# A nanobody against an acidic helix and a strand edge

How does a binder grip a charged helix and an exposed β-strand at once? The helix mixes glutamates with arginines, while the strand offers backbone hydrogen bonds among nonpolar side chains and leads into an acidic loop. This site belongs to a pyridoxamine 5'-phosphate oxidase N-terminal domain-containing protein from Actinomycetes. Every structure and outcome here reflects a prediction model's view of the interface rather than a laboratory measurement.

Target: MVEAFSELQREFFEFVADIKYSTMTTVDSRGRPRSRVLVPIWQVIDGRPVGWIATYRTPVKTAHLARNPHVTTSYWSPAQNAVYVDSVASWVDDHEVKREVWELYRQGSPPPVGYDPQTYWKKGPSDPEYHVLRLDPWRVQVLRGRDLATGRPARVWRAEGAA

Starting nanobody: QVQLQESGGGLVQPGGSLRLSCAASGSTSLIARMGWYRQVPGKERELVATILGESFKKFADSARGRFTISRGNAKNTVYLQMNNLKPEDTAVYYCWSRDRINISKGTWGQGTQVTVSS

Modelled complex:
């Protein structure tokens, strides 16, 4: 089922805010998946979802993304709510964008639910270890756990032109 | 679901000062950026200043050095301190906010008149 993102947007943001932590999977040079936990923040830009991840440029993640920018991020809760986001990832070089993302983390993810990025990057948004990954989704799937028992299908959005 | 209410406009002589306030209500946890635009009759609204969070500020060239912008996060209030006002600053000043999630979505206040004349 293909829907406009606005049709699943409420449940998407409800679930990602509730779960908070995602597992992001990248692919190595042999096509094998590798995963780690990251905390994306999400926005809607011109009716399309966009994700931002404040993170370190660790060697495995950096090498994988340089060869294959396709990632998936997944959220799961004990109530069996799930969100899957398939994206193309890119590193953000624009310092103004990185500073905007810094403030969005502080404002939208304050402790105890989120974190202050100053805790990890002491020099602020100009800290050389502070990096931002942009996610451009081409497919978003949202599953409400109670719908498993009723047979109701998961709701799926796809970007125009996605295969 | 965000409403914006401006205050603090009025008549002032050249060289004077005014402080504009804008209080946000409703779904204020969704507000990332707030700011001020102004409009002279017959012209389009133009940026004056914006602020993201508490510290990331942008100013139009006409405002730089004369105006300051600040934000009281506990009340979701933005302030514009306008100093050394000139007749060309005469306009309706609108509070504006940008949603944290849907950045194509913005909200405008009703406007407050600022008149700079002898």
């Amino acid at each position: 089922m293909v829907e406009a993102f606005s049709e699943l947007q409420r449940e998407f943001f409800e679930f990602v805010a509730d779960i908070k932590y995602s597992t992001m999977t990248t692919v190595d040079s042999r096509g094998r998946p590798r995963s780690r936990v990251l905390v994306p923040i999400w926005q809607v830009i011109d009716g399309r979802p966009v994700g931002w991840i404040a993170t370190y440029r660790t060697p495995v993640k950096t090498a994988h993304l340089a060869r294959n920018p396709h990632v998936t991020t997944s959220y799961w809760s004990p109530a069996q709510n799930a969100v899957y986001v398939d994206s193309v990832a890119s590193w953000v070089d624009d310092h103004e964008v990185k500073r905007e993302v810094w403030e969005l983390y502080r404002q939208g993810s304050p402790p105890p639910v989120g974190y202050d990025p100053q805790t990890y990057w002491k020099k602020g948004p100009s800290d050389p270890e502070y990096h931002v990954l942009r996610l451009d989704p081409w497919r978003v799937q949202v599953l409400r756990g109670r719908d498993l028992a009723t047979g109701r299908p998961a709701r799926v959005w796809r970007a125009e032109g996605a295969a | 679901q965000v409403q914006l209410q401006e205050s603090g406009g009025g008549l002032v002589q050249p060289g004077g000062s005014l402080r504009l306030s804008c209080a946000a209500s409703g779904s204020t946890s969704l507000i990332a950026r707030m700011g001020w635009y102004r409009q002279v009759p017959g012209k389009e609204r133009e940026l004056v200043a914006t602020i993201l969070g508490e510290s990331f500020k942008k100013f139009a060239d006409s405002a730089r050095g004369r105006f300051t912008i600040s934000r009281g996060n506990a009340k979701n209030t933005v302030y514009l301190q306008m100093n050394n006002l000139k007749p060309e600053d005469t306009a309706v000043y609108y509070c504006w906010s940008r949603d944290r999630i849907n950045i194509s979505k913005g909200t405008w206040g009703q406007g407050t008149q600022v008149t700079v004349s002898s």

Numbering is sequential along each chain rather than by an antibody scheme. Initially, the binder's CDR1 and CDR2 loops meet the helix around target E100, while CDR3 pairs with the backbone of target V44. Each variant is made from, and compared with, the best design so far, called the template.

## CDR3 and CDR2 across the site

Q: Binder E54 only grazes target E103, while binder I103 lies against target Q43 and I45 and pairs with the V44 backbone. What do E54K and I103R do together?

A: The predicted effect is negative. The model cannot place this variant reliably. Arginine may suit the strand less well than isoleucine, but either mutation could be responsible.

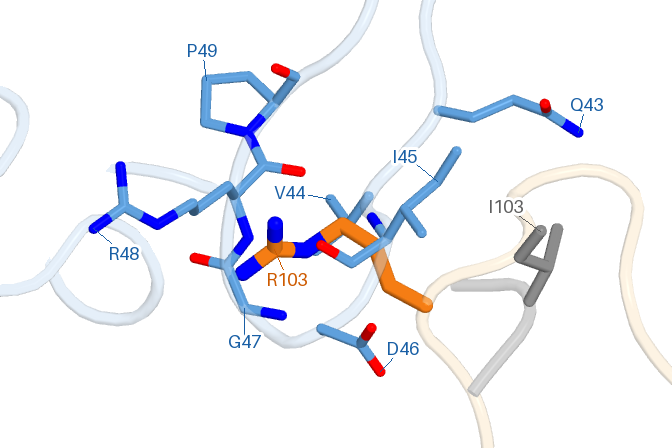
I103R is overlaid on the template's pose near target Q43, V44 and I45, with the old side chain gray, the new one orange and target residues blue. Only one of the repeated predictions is pictured each time, with dashes for its possible hydrogen bonds; the text goes by what most predictions agree on, which may be fewer bonds.

Q: Binder S104 hydrogen-bonds to the side chain and backbone of target D46. How does S104D fare?

A: It comes out behind in the prediction, with no dependable docking. A likely reason is repulsion between neighboring aspartates.

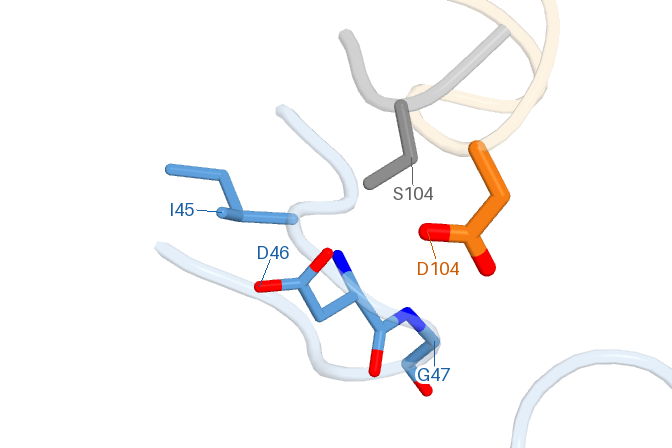
S104D is overlaid on the template's pose beside target I45, D46 and G47.

Q: Binder F56 rests on target R99 and E100, and binder N102 on target V44. What follows from F56L with N102D?

A: The pair is predicted to be beneficial, and this variant becomes the template. L56 keeps those helix contacts and adds target E103, while D102 stays against V44. The backbone of binder A32 gains a hydrogen bond to target Q107, and binder R100 leaves target G108. Leucine may fit the helix more easily, though neither mutation is isolated.

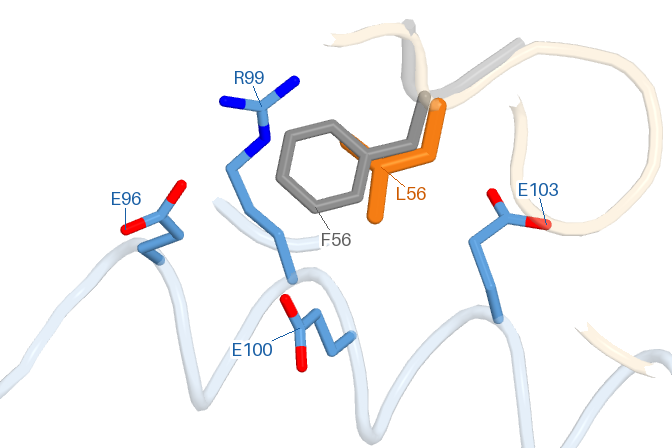
F56L is shown with target E96, R99, E100 and E103.

## CDR3 along the strand

Q: Binder R100 hydrogen-bonds through its backbone to target Q43, and binder S104 bonds to target D46. What happens with R100L and S104D?

A: The combination is predicted to be strongly deleterious. No reliable binding geometry emerges. Charge repulsion at D46 may recur, and losing the arginine may add to the cost.

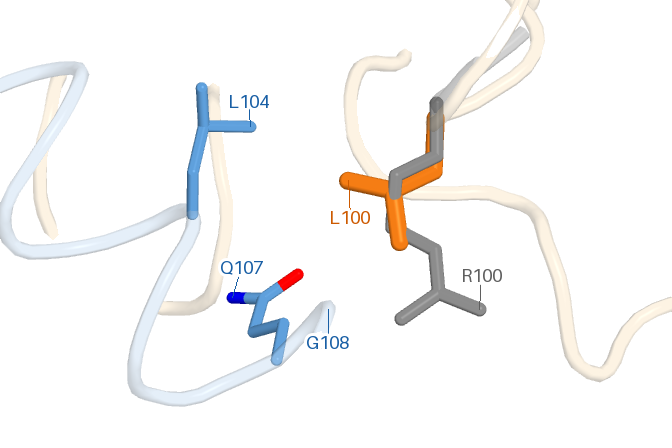
R100L is shown near target L104, Q107 and G108.

Q: Binder K105 has no stable target contact, while its neighbor S104 bonds to target D46. What is the effect of S104D with K105V?

A: This variant falls far behind in the prediction, and its placement is uncertain. Both mutations make CDR3 more negative near an acidic loop, which plausibly matters even without a direct lysine contact.

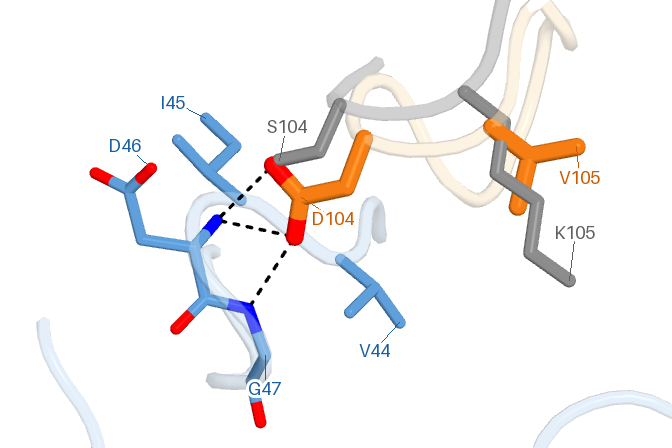
S104D and K105V are shown alongside target V44 to G47.

## CDR2 on the helix

Q: Binder L56 touches target R99, E100 and E103. How does L56S compare?

A: The variant is predicted to bind more tightly and becomes the template. S56 touches only E100, but binder L52 now reaches target L104, and binder E54 gains a backbone hydrogen bond to target E103 and a salt bridge with R106. Binder K58 loses its salt bridge to target E96, and binder S104 its bond to the target D46 backbone. The smaller side chain probably lets CDR2 settle differently along the helix.

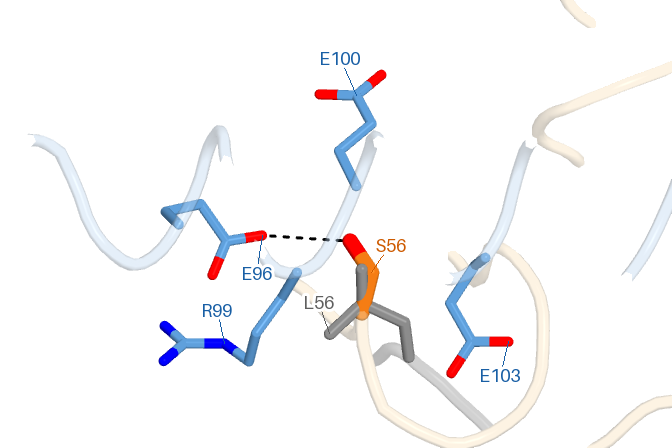
L56S is shown facing target E96, R99, E100 and E103.

Q: Binder S55 hydrogen-bonds to target E103, and binder R100 now bonds to target Q43, Q107 and the L104 backbone. What do S55G and R100I bring?

A: Their predicted effect is strongly negative, leaving no trustworthy pose. Neither new side chain can hydrogen-bond, which may explain the result, but their contributions cannot be separated.

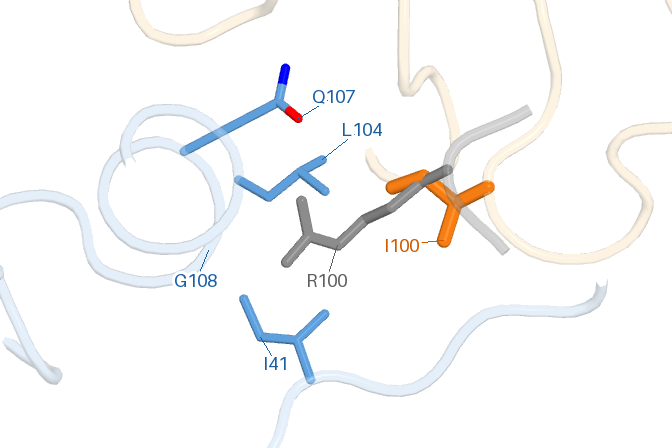
R100I is overlaid on the template's pose near target L104, Q107 and G108.

## The CDR3 isoleucines and their neighbors

Q: Binder I103 pairs with the target V44 backbone and touches I45, while binder S104 has no steady contact in this template. How do I103L and S104D perform?

A: Together they are predicted to be harmful. L103 preserves the strand contacts and adds target Q43. D104 bonds to the backbone of target D46 and G47 but sits near the D46 carboxylate, and binder R100 loses its bond to target Q107. Repulsion may outweigh the added hydrogen bonds.

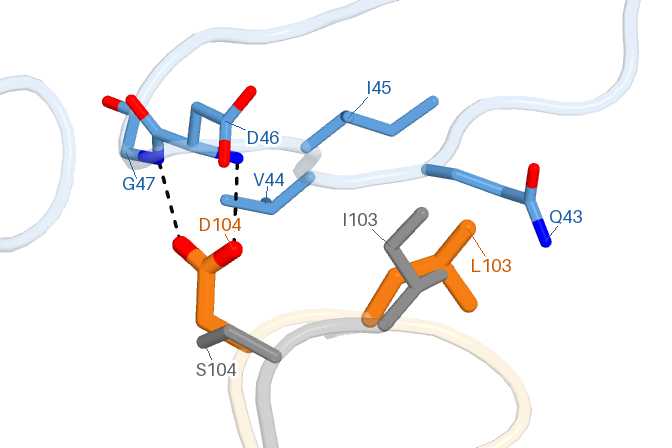
I103L and S104D are shown along target Q43 to G47.

Q: Binder G53 lightly brushes target E103, and binder I101 sits against target F13 while pairing with V44. What results from G53I and I101L?

A: The variant is predicted to bind much more weakly. The model finds no convincing arrangement. Bulk at position 53 could distort CDR2, or leucine's different branching could fit F13 poorly.

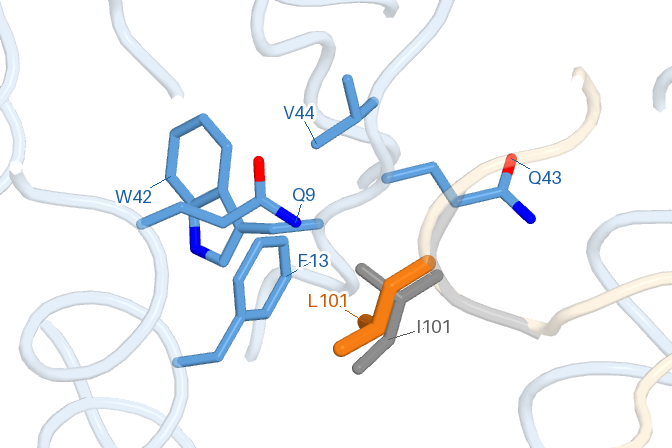
I101L is overlaid on the template's pose near target F13, W42 and V44.

Q: Binder R100 links target Q43 on the strand with L104 and Q107 on the helix. What does R100L do alone?

A: It comes out far behind in the prediction. The nanobody adopts a different pose, with L100 against target R10 and F13. Arginine's long, polar side chain probably helps hold the original orientation.

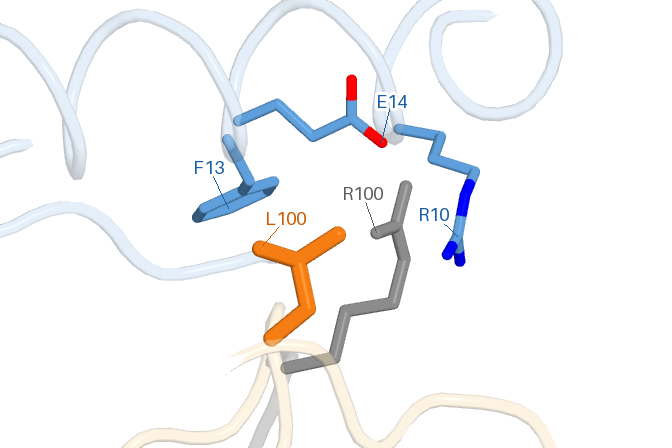
R100L is shown near target R10, F13 and E14, with the template overlaid on the new pose.

## The helix face around the glutamates

Q: Binder L52 nestles against target E100, E103 and L104. What is the outcome of L52R?

A: The mutation is predicted to be very harmful, and the docking becomes uncertain. Despite the nearby glutamates, this position seems to need nonpolar packing more than an opposite charge.

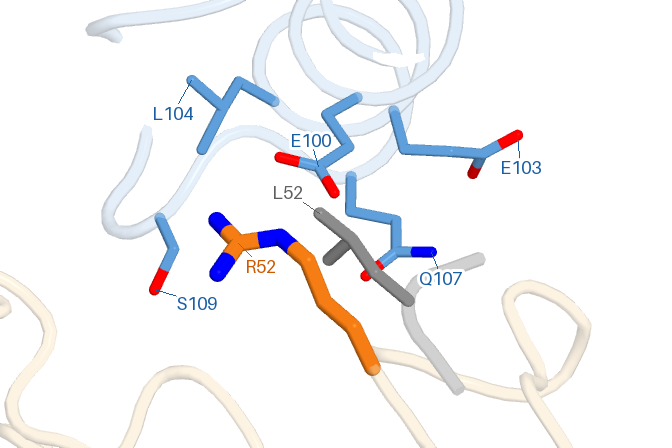
L52R is shown with target E100, E103, L104 and Q107.

Q: The backbone of binder A32 bonds to target Q107, and binder S56 touches target E100. Where do A32L and S56F leave the design?

A: They leave it behind the template in the prediction. L32 contacts target L104, F56 contacts target R99, E103 and P125, and binder S104 regains its bonds to target D46. However, binder L52 loses target L104, and binder E54 and S55 lose their backbone bonds to E103. The added bulk may displace CDR2.

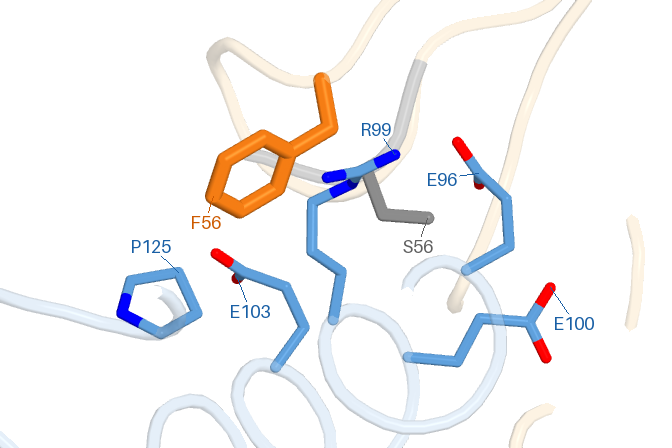
S56F is shown near target R99, E100, E103 and P125.

Q: With binder S56 lying against target E100, what does S56R do?

A: The predicted effect is large and negative. No well-defined complex results. Arginine may be too long for a position where serine outperforms leucine, and target R99 could repel it.

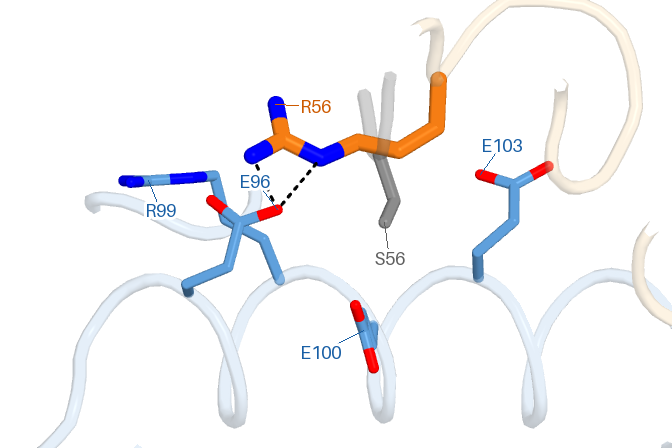
S56R is shown beside target E96, R99, E100 and E103.

## Between strand and helix

Q: Binder R100 hydrogen-bonds to target Q43, L104 and Q107. How does R100Y fare?

A: It is predicted to be highly deleterious, with no credible placement. Tyrosine can hydrogen-bond, but its rigid ring probably cannot reproduce arginine's flexible reach, and it carries no positive charge.

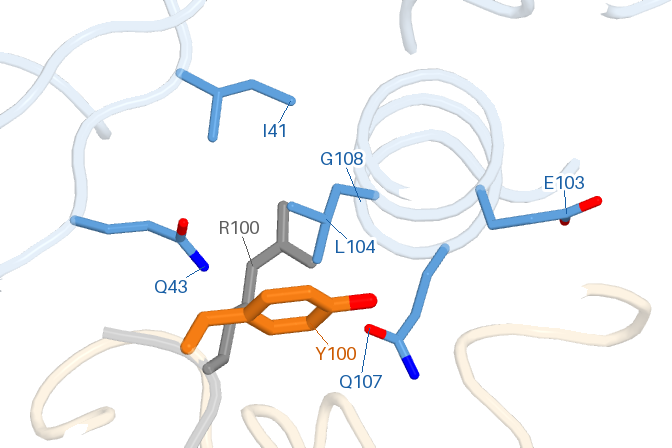
R100Y is overlaid on the template's pose among target Q43, L104 and Q107.

Q: Binder S55 bonds to target E103, while binder I101 meets target F13 and the V44 backbone. What comes of S55T with I101E?

A: Much weaker binding is predicted, and the pose is unresolved. A carboxylate against the F13 ring is a plausible cause, although threonine's branching may also contribute.

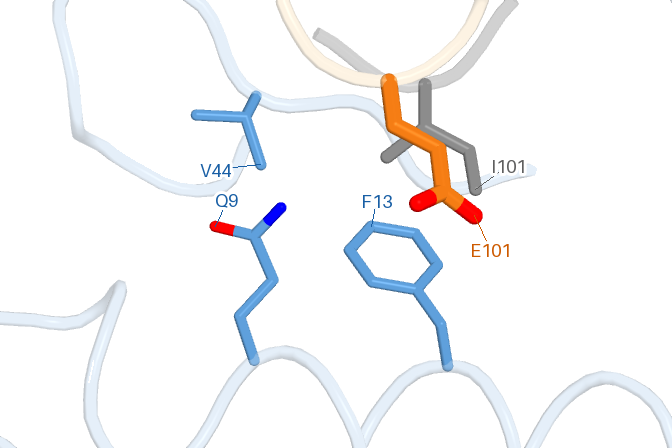
I101E is overlaid on the template's pose near target Q9, F13 and V44.

Q: Binder L52 contacts target E100, E103 and L104, and binder S55 bonds to E103 through both backbone and side chain. What do L52F and S55Y do?

A: This variant comes out ahead in the prediction and becomes the template. F52 lies against target E103, L104 and Q107. Y55 makes backbone hydrogen bonds to target R99 and E103 and rests against R99, W102 and P125. Binder S104 also recovers its bonds to target D46. The rings probably cover more nonpolar surface, though neither can be credited alone.

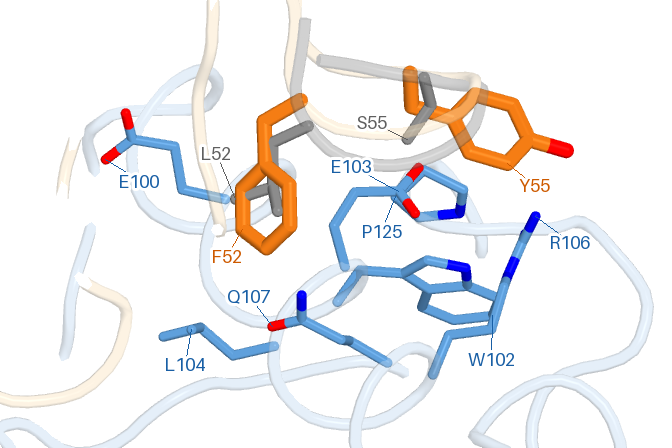
L52F and S55Y are shown with target W102, E103, L104, Q107 and P125.

## The whole interface

That variant is the best overall and is far ahead of the start in the prediction. It carries L52F, S55Y, F56S and N102D.

Final nanobody: QVQLQESGGGLVQPGGSLRLSCAASGSTSLIARMGWYRQVPGKERELVATIFGEYSKKFADSARGRFTISRGNAKNTVYLQMNNLKPEDTAVYYCWSRDRIDISKGTWGQGTQVTVSS

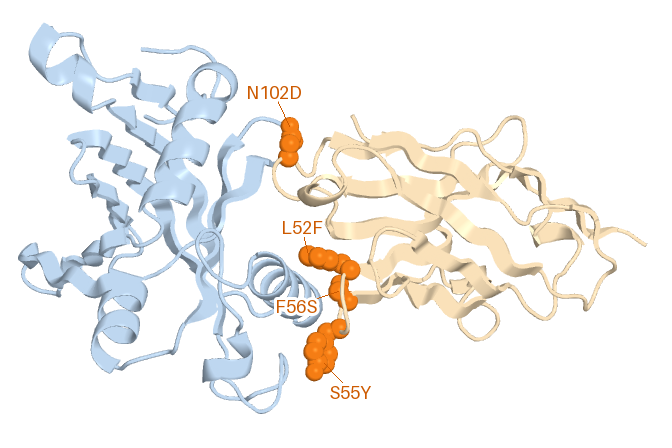
The final complex shows the target in pale blue, the binder in pale orange and the side chains that differ from the start as orange spheres.

Along the strand, the predictions favor isoleucines at binder positions 101 and 103, which pair with the target V44 backbone and contact F13 and I45, respectively. They favor arginine at 100, although only its backbone bond to target Q43 persists in the final model. Serine suits 104 beside target D46, and aspartate is tolerated at 102.

On the helix, they favor aromatic residues at binder 52 and 55 as a pair, with a small residue at 56. Salt bridges surround this patch: binder R33 with target E96 and E100, binder R98 with target E100, and binder E54 with target R106.

The predictions disfavor aspartate at 104, arginine at 52 or 56, and nonpolar or aromatic replacements for R100. Charges at 101 and 103 also look unfavorable, though that evidence comes only from paired mutations. Even on this acidic surface, a positive side chain appears useful only where its shape fits.